Interviewer: The target is a MarR family transcriptional regulator from Actinomycetes: MLLTLPGFLDAQLQRDEDLSLFGYLVMAGLSDAPERTLRMSELAVLTQGSLSRLSHAVAKLERNGWVERRPCPGNGRVTIATLTDAGTAKLVAAAPGHVAAVRRLVTDPLGPELFARLGEASRRILDVTAGPGYPAIPRRAEERTDDRTDDRADDRTDNGADNGA

The starting nanobody, numbered sequentially along its chain, is: QVQLVESGGGVVQPGRSLRLSCAASPVTANYDVMGWYRQAPGKQRELVAYIFRWGDISRYADSVKGRFTISRDNSKNTMYLQMNSLKPEDTAVYYCARIMFGIYLEIYWGQGTQVTVSS

Modelled complex:
């Protein structure tokens, strides 16, 4: 499952959108940043890819006009990447089909109760890997938990380990 | 869970205007894109307009460009669609949507509001 599911999602994006899953994650990471811009080194941390993998993905995104790279103002040794207007339009266009694919492959087979338990299991693992010394995407997870409703309140409490045993 | 409530739909004559609103609950709900979609009977739901979280990008379907304007008030977590010079072809149920660009995509839909343009 962990080794094969990304492959199915990647195949859907490439078939429907001419976009790899990693390319999507690069564009999504940029979309979250002010002015849709990050240093390439920051983007590599955020996407958990090497600079080499990132550079290859960004080159393809550049050929499509979805991302552009340039020297950082004030520090020409640093390269920044920016999500273009066309790149944002691409993410919006890709969203319905990708959401439908995730529903078919993940949420529908599990149903709401088992999907919720998968989310809890994943969060416990991410709490370990999101600690000091690991690259993480805590800002997006934090923003989702900051949208807390009563339905999702306290997902991040210690009780997920102790009270749910 | 994010809840979206549309308002402002109705029946109007061609050439008139309507303004749709979409308020999110809770007010602190996050998003990457807010958008308006519409669905006419027997047709697929189509994107009408969207605005990016940073406010620096908005886009419109060709069929509404120059007539519709999307705007937002982030302090109220509310999005608007000003619809001018309405045509019978604009008749549809209009849905607001919020899209999150995370490890996977999420879309939250409103319940829809009917817009009918007829004499």
């Amino acid at each position: 499952m962990l080794l094969t599911l990304p492959g199915f999602l990647d195949a859907q994006l490439q078939r429907d959108e001419d976009l790899s899953l990693f390319g999507y994650l690069v564009m999504a990471g940029l979309s979250d940043a002010p002015e849709r811009t990050l240093r390439m080194s920051e983007l590599a941390v955020l996407t958990q890819g090497s600079l080499s993998r990132l550079s290859h993905a960004v080159a393809k995104l550049e050929r499509n006009g979805w991302v552009e790279r340039r020297p950082c103002p004030g520090n020409g040794r640093v390269t920044i990447a920016t999500l273009t207007d066309a790149g944002t339009a691409k993410l919006v266009a890709a969203a319905p089909g990708h959401v439908a694919a995730v529903r078919r492959l993940v949420t529908d087979p599990l149903g709401p109760e088992l999907f919720a338990r998968l989310g809890e299991a994943s969060r416990r693992i991410l709490d370990v890997t999101a600690g000091p010394g690991y690259p993480a995407i805590p800002r997006r997870a934090e923003e989702r938990t900051d949208d807390r409703t009563d339905d999702r309140a306290d997902d991040r409490t210690d009780n997920g380990a102790d009270n749910g045993a | 869970q994010v809840q979206l409530v549309e308002s402002g739909g109705g029946v109007v004559q061609p050439g008139r205007s309507l303004r749709l609103s979409c308020a999110a609950s809770p007010v602190t709900a996050n998003y990457d894109v807010m958008g308006w979609y519409r669905q006419a009977p027997g047709k697929q739901r189509e994107l009408v307009a969207y605005i990016f979280r940073w406010g620096d990008i908005s886009r419109y379907a060709d069929s509404v460009k120059g007539r519709f304007t999307i705007s937002r008030d982030n302090s109220k977590n509310t999005m608007y669609l000003q619809m001018n010079s309405l045509k019978p072809e604009d008749t549809a149920v209009y849905y607001c949507a919020r899209i999150m660009f995370g490890i996977y995509l999420e879309i939250y839909w409103g319940q829809g509001t009917q817009v009918t343009v007829s004499s």

Designer: Every structure and binding effect discussed here is inferred by computation, not measured.

Interviewer: What does Arg59→Tyr/Gly102→Pro do to the nanobody?

Designer: Computed binding goes down sharply, and the binder has no reliable placement. In CDR2, Arg59 loses the side chain that hydrogen-bonds to the backbone of target Asp85. In CDR3, Gly102 bonds through its backbone to target Tyr24, an arrangement rigid proline may disrupt. Either substitution could be responsible, and the start remains the running best.

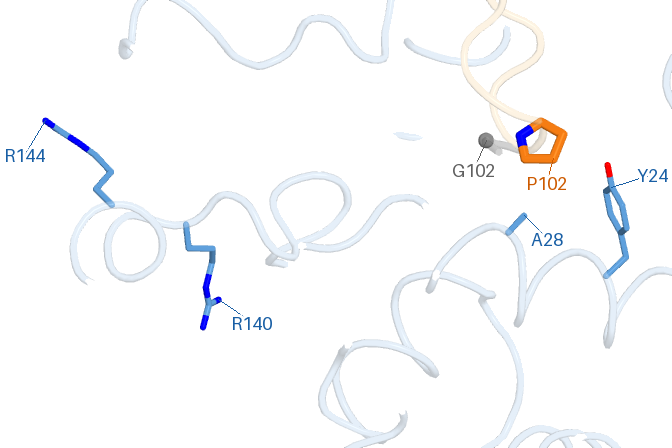
Gly102→Pro near target Tyr24 and Ala28, with the old residue gray, the new one orange and the target's residues blue. Each close-up shows one of several predicted models, with close polar atoms joined by dashes; the text goes by what most predictions agree on, which may be fewer bonds.

Interviewer: And Asp32→Asn/Phe52→Arg/Trp54→Lys/Met100→Arg?

Designer: This design outperforms the start in silico and becomes the running best. In CDR1, the binder's Asp32 sits near the target's own Asp32; asparagine removes that like-charge pairing and hydrogen-bonds to target Ser31 and Asp32. Arg100 in CDR3 adds a salt bridge to the same aspartate. These gains may outweigh the costs in CDR2: Arg52 lies near positive target Arg36, Lys54 has no lasting contact, and binder Arg53 and Asp56 lose their salt bridges as the nanobody shifts.

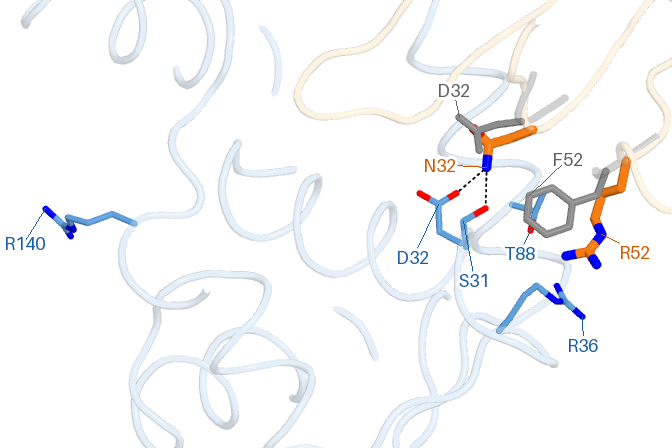
Phe52→Arg and Asp32→Asn with target Ser31, Asp32 and Arg36.

Interviewer: From there, what about Asn32→Leu?

Designer: It is predicted to bind far more weakly, with no dependable binding mode. Leucine is close to asparagine in size, but its side chain cannot hydrogen-bond to target Ser31 or Asp32, so this spot appears to need polarity.

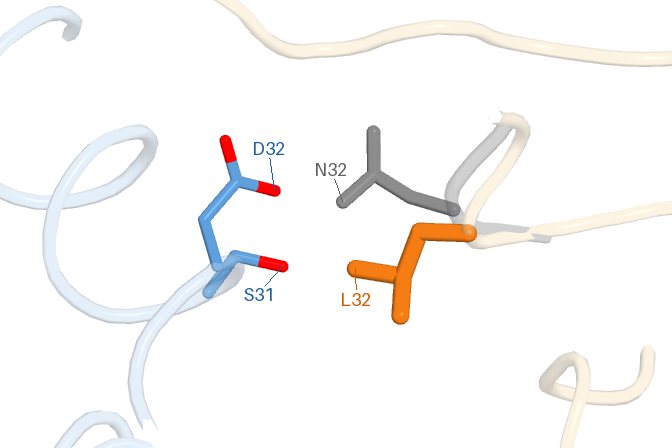
Asn32→Leu beside target Ser31 and Asp32, overlaid on the earlier design's pose.

Interviewer: How does Ile57→Tyr/Gly102→Asn/Leu105→Tyr/Ile107→Val fare?

Designer: It is much less likely to bind, by the model, and its position is uncertain. In the running best, Ile57 of CDR2 touches target Asp85, while Leu105 and Ile107 of CDR3 lie along the helical stretch from target Ala94 to Val99. The tyrosines may crowd these surfaces, but their effects cannot be separated from shortening Ile107 or losing the glycine.

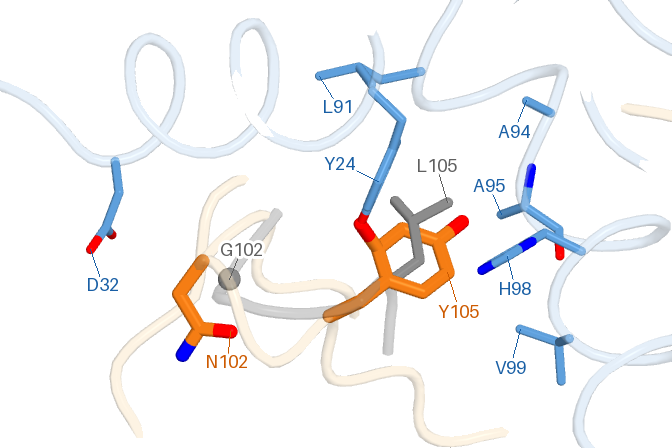
Leu105→Tyr and Gly102→Asn with target Tyr24, Ala95 and His98.

Interviewer: What happens with Phe101→Lys?

Designer: The substitution is expected to reduce affinity greatly, and no convincing complex emerges. This CDR3 ring rests against target Ala28, Ser31 and Leu91, a largely nonpolar patch that probably accommodates a charged amine poorly.

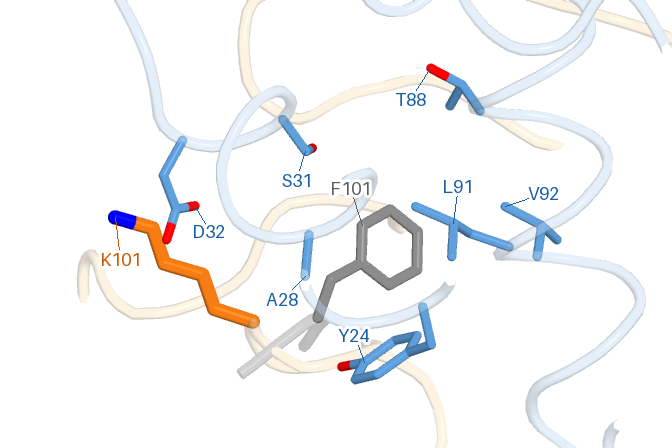
Phe101→Lys superimposed on the earlier design's pose, among target Ala28, Ser31 and Leu91.

Interviewer: And Tyr104→Ser/Ile107→Val?

Designer: Computed binding goes down. Tyr104's backbone hydrogen bond to target Tyr24 disappears with serine. Ile107 spans target Ala95, Pro96 and Val99, whereas the shorter valine reaches only Val99. The binder also moves, its Leu105 trading target Ala94 for Val99. Thinner CDR3 contact plausibly explains the decline.

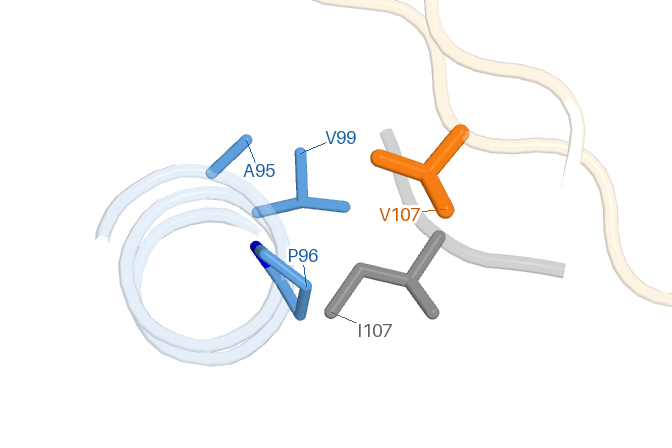
Ile107→Val with target Ala95, Pro96 and Val99.

Interviewer: What about Gly102→Phe/Tyr104→Leu?

Designer: That design underperforms badly in silico and cannot be placed with confidence. Both original residues bond to target Tyr24 through their backbones. Glycine permits backbone angles that other residues resist, so phenylalanine may reshape the loop, though the leucine could contribute too.

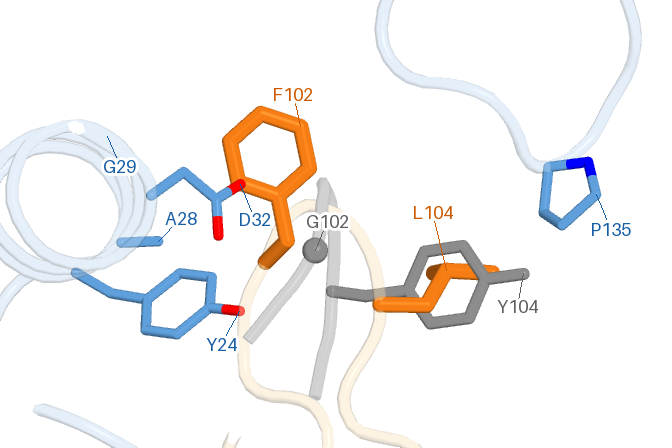
Gly102→Phe/Tyr104→Leu laid onto the earlier design's pose, near target Tyr24, Ala28 and Asp32.

Interviewer: How about Phe101→Trp/Ile103→Asp?

Designer: It is predicted to bind much more weakly, without a settled orientation. Tryptophan may be too large for the space by target Ala28 and Leu91, while aspartate puts a charge where binder Ile103 meets nonpolar target Ile137. The pair leaves open which matters more.

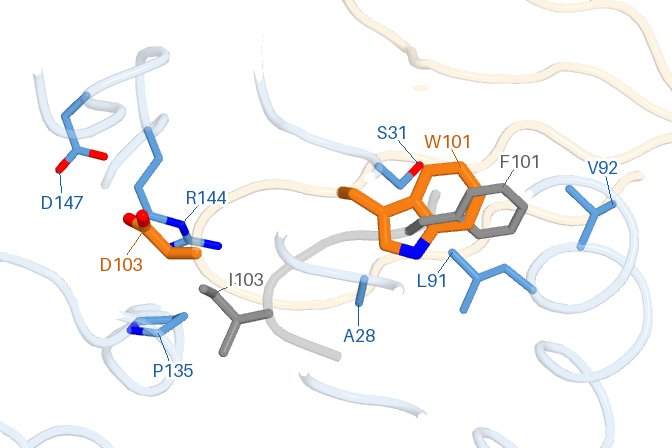
Phe101→Trp/Ile103→Asp with target Ala28, Ser31, Leu91 and Val92.

Interviewer: What comes of Asn32→Asp/Tyr50→Asn/Arg52→Asp/Leu105→Asp?

Designer: Computed binding falls steeply, leaving no trustworthy interface to inspect. The design returns a negative charge to the neighborhood of target Asp32, removes the CDR2 ring covering target Thr88, Ala89 and Val92, and shortens Arg52, which also touches Thr88. It also makes a hydrophobic contact near target Ala95 acidic. Any of these could hurt.

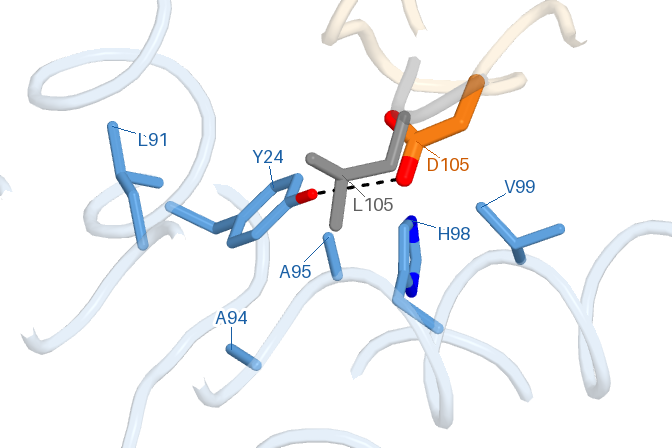
Leu105→Asp among target Tyr24, Ala94, Ala95 and His98.

Interviewer: What about Arg100→Lys/Phe101→Tyr/Ile103→Val/Tyr104→Ser?

Designer: This design strongly underperforms in silico, and where it sits is unclear. All the substitutions are in CDR3. Lysine keeps the charge but may reach target Asp32 less well, and tyrosine adds a hydroxyl near nonpolar target Leu91. Valine trims the side chain touching target Ile137, and serine replaces a residue whose backbone bonds to target Tyr24. Their separate effects are unknown.

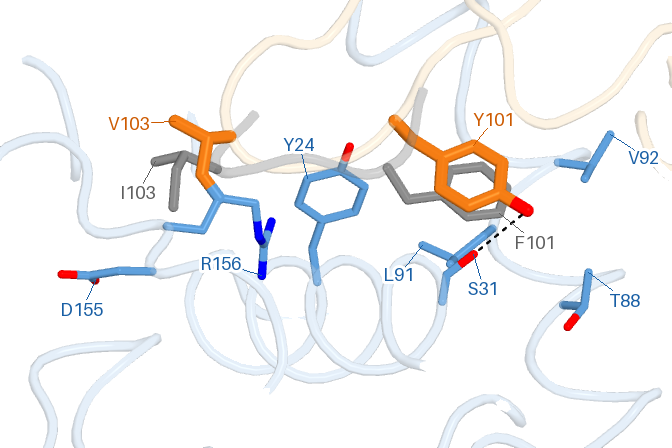
Phe101→Tyr and Ile103→Val with target Tyr24, Ser31, Leu91 and Val92.

Interviewer: And Tyr50→Ser alone?

Designer: By the model, this is far less likely to bind, and no clear binding mode remains. Tyr50 lies across target Thr88, Ala89 and Val92 and hydrogen-bonds to the Ala89 backbone. Serine keeps a hydroxyl but presumably lacks the reach and surface to do either job.

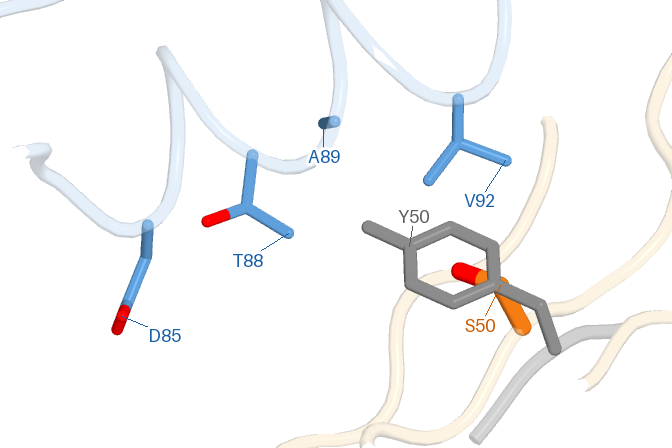
Tyr50→Ser beside target Thr88, Ala89 and Val92.

Interviewer: What does Tyr50→Phe/Arg100→Tyr give?

Designer: A large drop in computed binding, with the complex poorly defined. Phenylalanine keeps the ring but lacks the hydroxyl for bonding to target Ala89, and tyrosine cannot replace Arg100's salt bridge to target Asp32. Both polar links are removed together, so neither can take the blame alone.

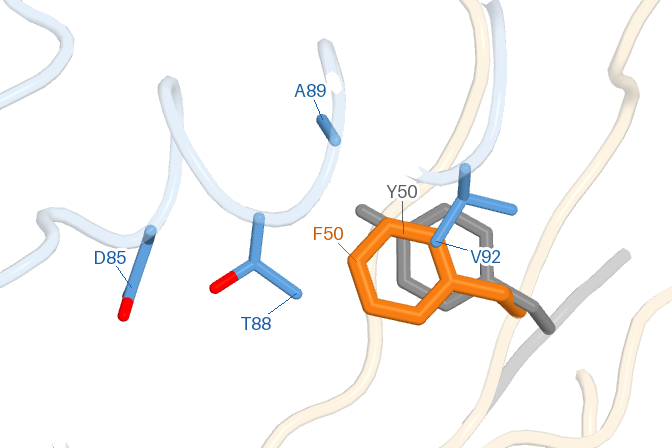
Tyr50→Phe with target Thr88, Ala89 and Val92.

Interviewer: How does Gly55→Asp fare?

Designer: It is predicted to bind more tightly and becomes the running best. Glycine at this CDR2 position has no stable partner, whereas aspartate forms a salt bridge with Arg36 in a target loop. As the binder adjusts, its Arg52 gains a salt bridge to target Asp85 and a hydrogen bond to Thr88, and binder Lys54 bonds to the backbone of target Asp32. Binder Tyr104 lets go of target Tyr24, and Leu105 of target Ala94. The new acid may also ease repulsion between binder Arg52 and target Arg36.

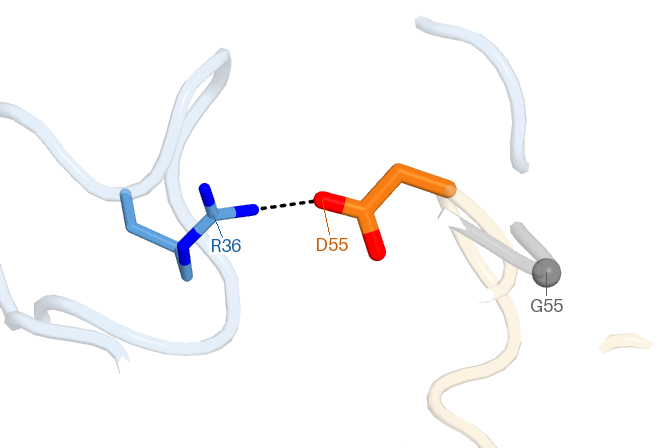
Gly55→Asp beside target Arg36, with the old binder laid onto the new pose.

Interviewer: On that background, what about Gly102→Met?

Designer: It underperforms by a wide margin in silico, although the backbone bond to target Tyr24 survives. The binder shifts and its Asn32 loses the bond to target Ser31, but other contacts appear, including bonds from binder Tyr37 and Arg59 to the target backbone. The contacts do not readily explain so large a loss; the loop may need glycine's small size or flexibility.

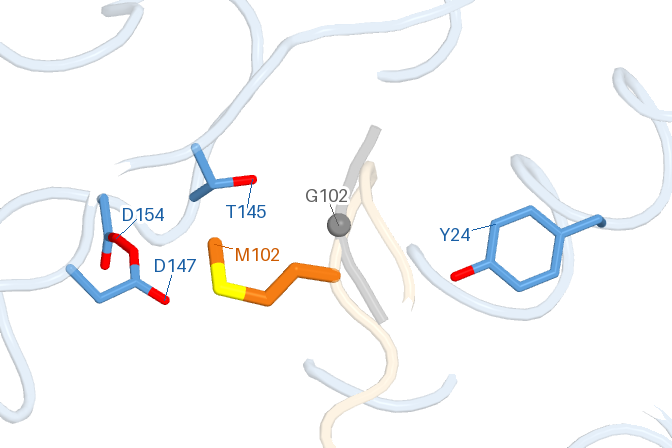
Gly102→Met with target Tyr24, Thr145 and Asp147.

Interviewer: And Tyr50→Thr/Arg53→Lys/Ile57→His/Ile107→Val?

Designer: Together they are expected to reduce affinity severely, and the binder finds no reliable position. Arg53 and Ile57 make little or no contact in the running best. Suspicion therefore falls on Tyr50 and Ile107, where smaller side chains would cover less of the target's helices, though nothing is isolated here.

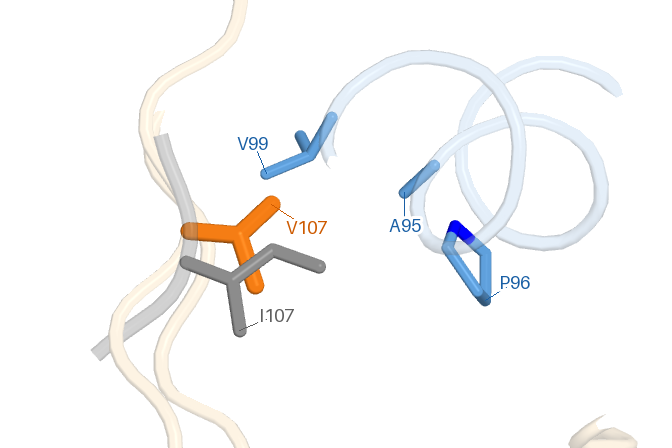
Ile107→Val near target Ala95, Pro96 and Val99.

Interviewer: What is the effect of Phe101→Arg?

Designer: Computed binding goes down heavily, with no credible bound arrangement. In the running best, the ring sits against target Ala28, Leu91 and Val92. Arginine fares as lysine does, suggesting that this patch favors a hydrophobic partner even with acidic target Asp32 nearby.

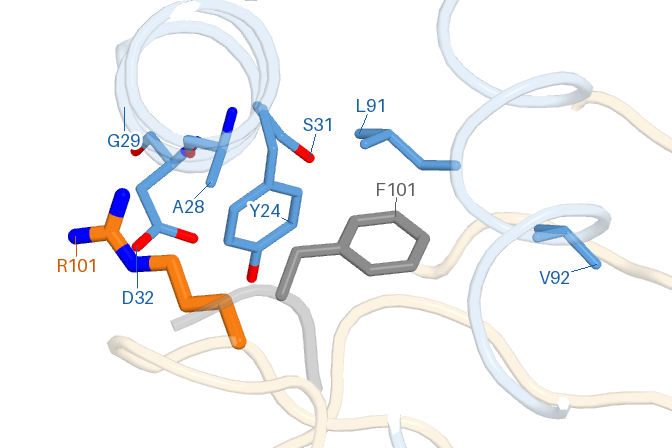
Phe101→Arg overlaid on the earlier design's pose, with target Ala28, Asp32, Leu91 and Val92.

Interviewer: How about Ile103→Val?

Designer: Predicted binding is about unchanged, so the running best keeps isoleucine. This CDR3 residue leans on target Arg140, while valine only grazes target Tyr24 and Leu25. The binder shifts, and its Arg59 picks up a bond to the backbone of target Asp85. Trimming this side chain seems to be tolerated.

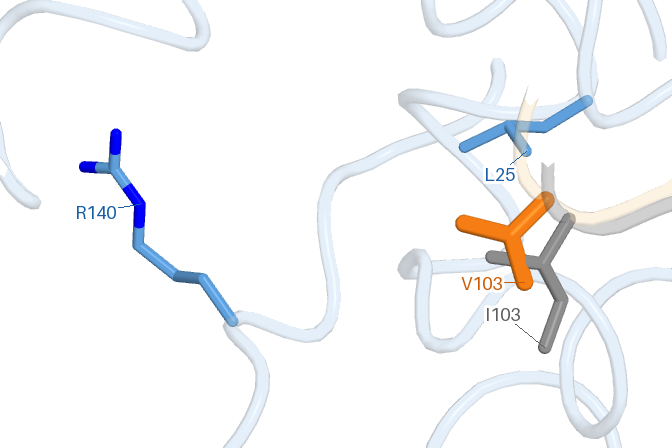
Ile103→Val with target Leu25 and Arg140.

Interviewer: And Lys54→Tyr/Leu105→Pro?

Designer: The pair is expected to enhance affinity and is carried forward. Lys54's bond to the backbone of target Asp32 goes, and tyrosine finds no consistent partner. Where Leu105 touches target Tyr24, Ala95 and His98, proline sits farther along the helix, on His98, Val99 and Val102. In the shifted complex, binder Arg52, Phe101 and Tyr104 gain packing against target Thr88, Ser31 and Phe115, respectively, while binder Tyr37 and Ile99 leave target Pro96 and Ala95. Proline may hold CDR3 in a favorable shape, but neither substitution appears alone.

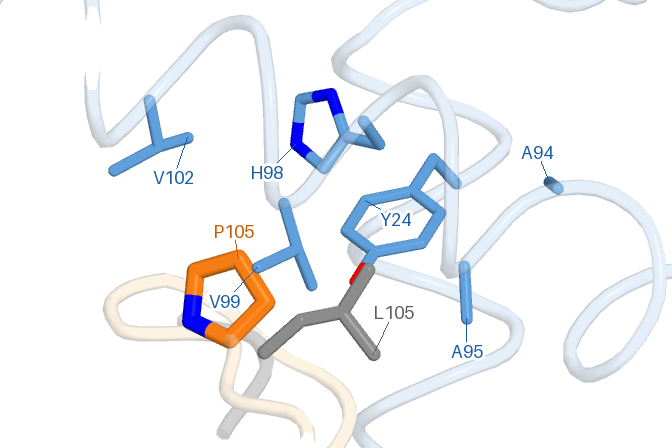
Leu105→Pro with target Tyr24, Ala95, His98, Val99 and Val102.

Interviewer: Which design is best overall?

Designer: That last one, which is predicted to bind far more tightly than the start, with a confidently modelled interface. Relative to the start, it carries Asp32→Asn/Phe52→Arg/Trp54→Tyr/Gly55→Asp/Met100→Arg/Leu105→Pro.

Its sequence is: QVQLVESGGGVVQPGRSLRLSCAASPVTANYNVMGWYRQAPGKQRELVAYIRRYDDISRYADSVKGRFTISRDNSKNTMYLQMNSLKPEDTAVYYCARIRFGIYPEIYWGQGTQVTVSS

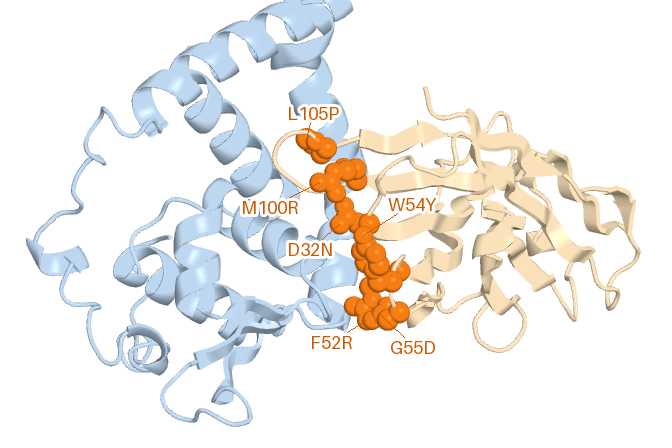
The whole final complex, with the target pale blue, the binder pale orange and the side chains that differ from the start as orange spheres.

Interviewer: So what does this target want from a binder?

Designer: The predictions favor hydrophobic cover of its helices. Binder Tyr50 supplies a ring over target Thr88, Ala89 and Val92, plus a hydroxyl for the Ala89 backbone. Binder Phe101 supplies a nonpolar ring against target Ala28, Leu91 and Val92, and binder Pro105 and Ile107 line the stretch from target Ala95 to Val102. Glycine is favored at binder position 102, next to target Tyr24.

Around that core, they favor matched polar partners: the binder's neutral Asn32 for target Ser31 and Asp32, its positive Arg100 and Arg52 for target Asp32 and Asp85, and its negative Asp55 for target Arg36. The clearest things to avoid in the binder, each computed as a lone substitution, are a positive charge at 101, leucine at 32, serine at 50 and methionine at 102. Shortening Ile107 also looks unfavorable, though it appears only alongside other substitutions.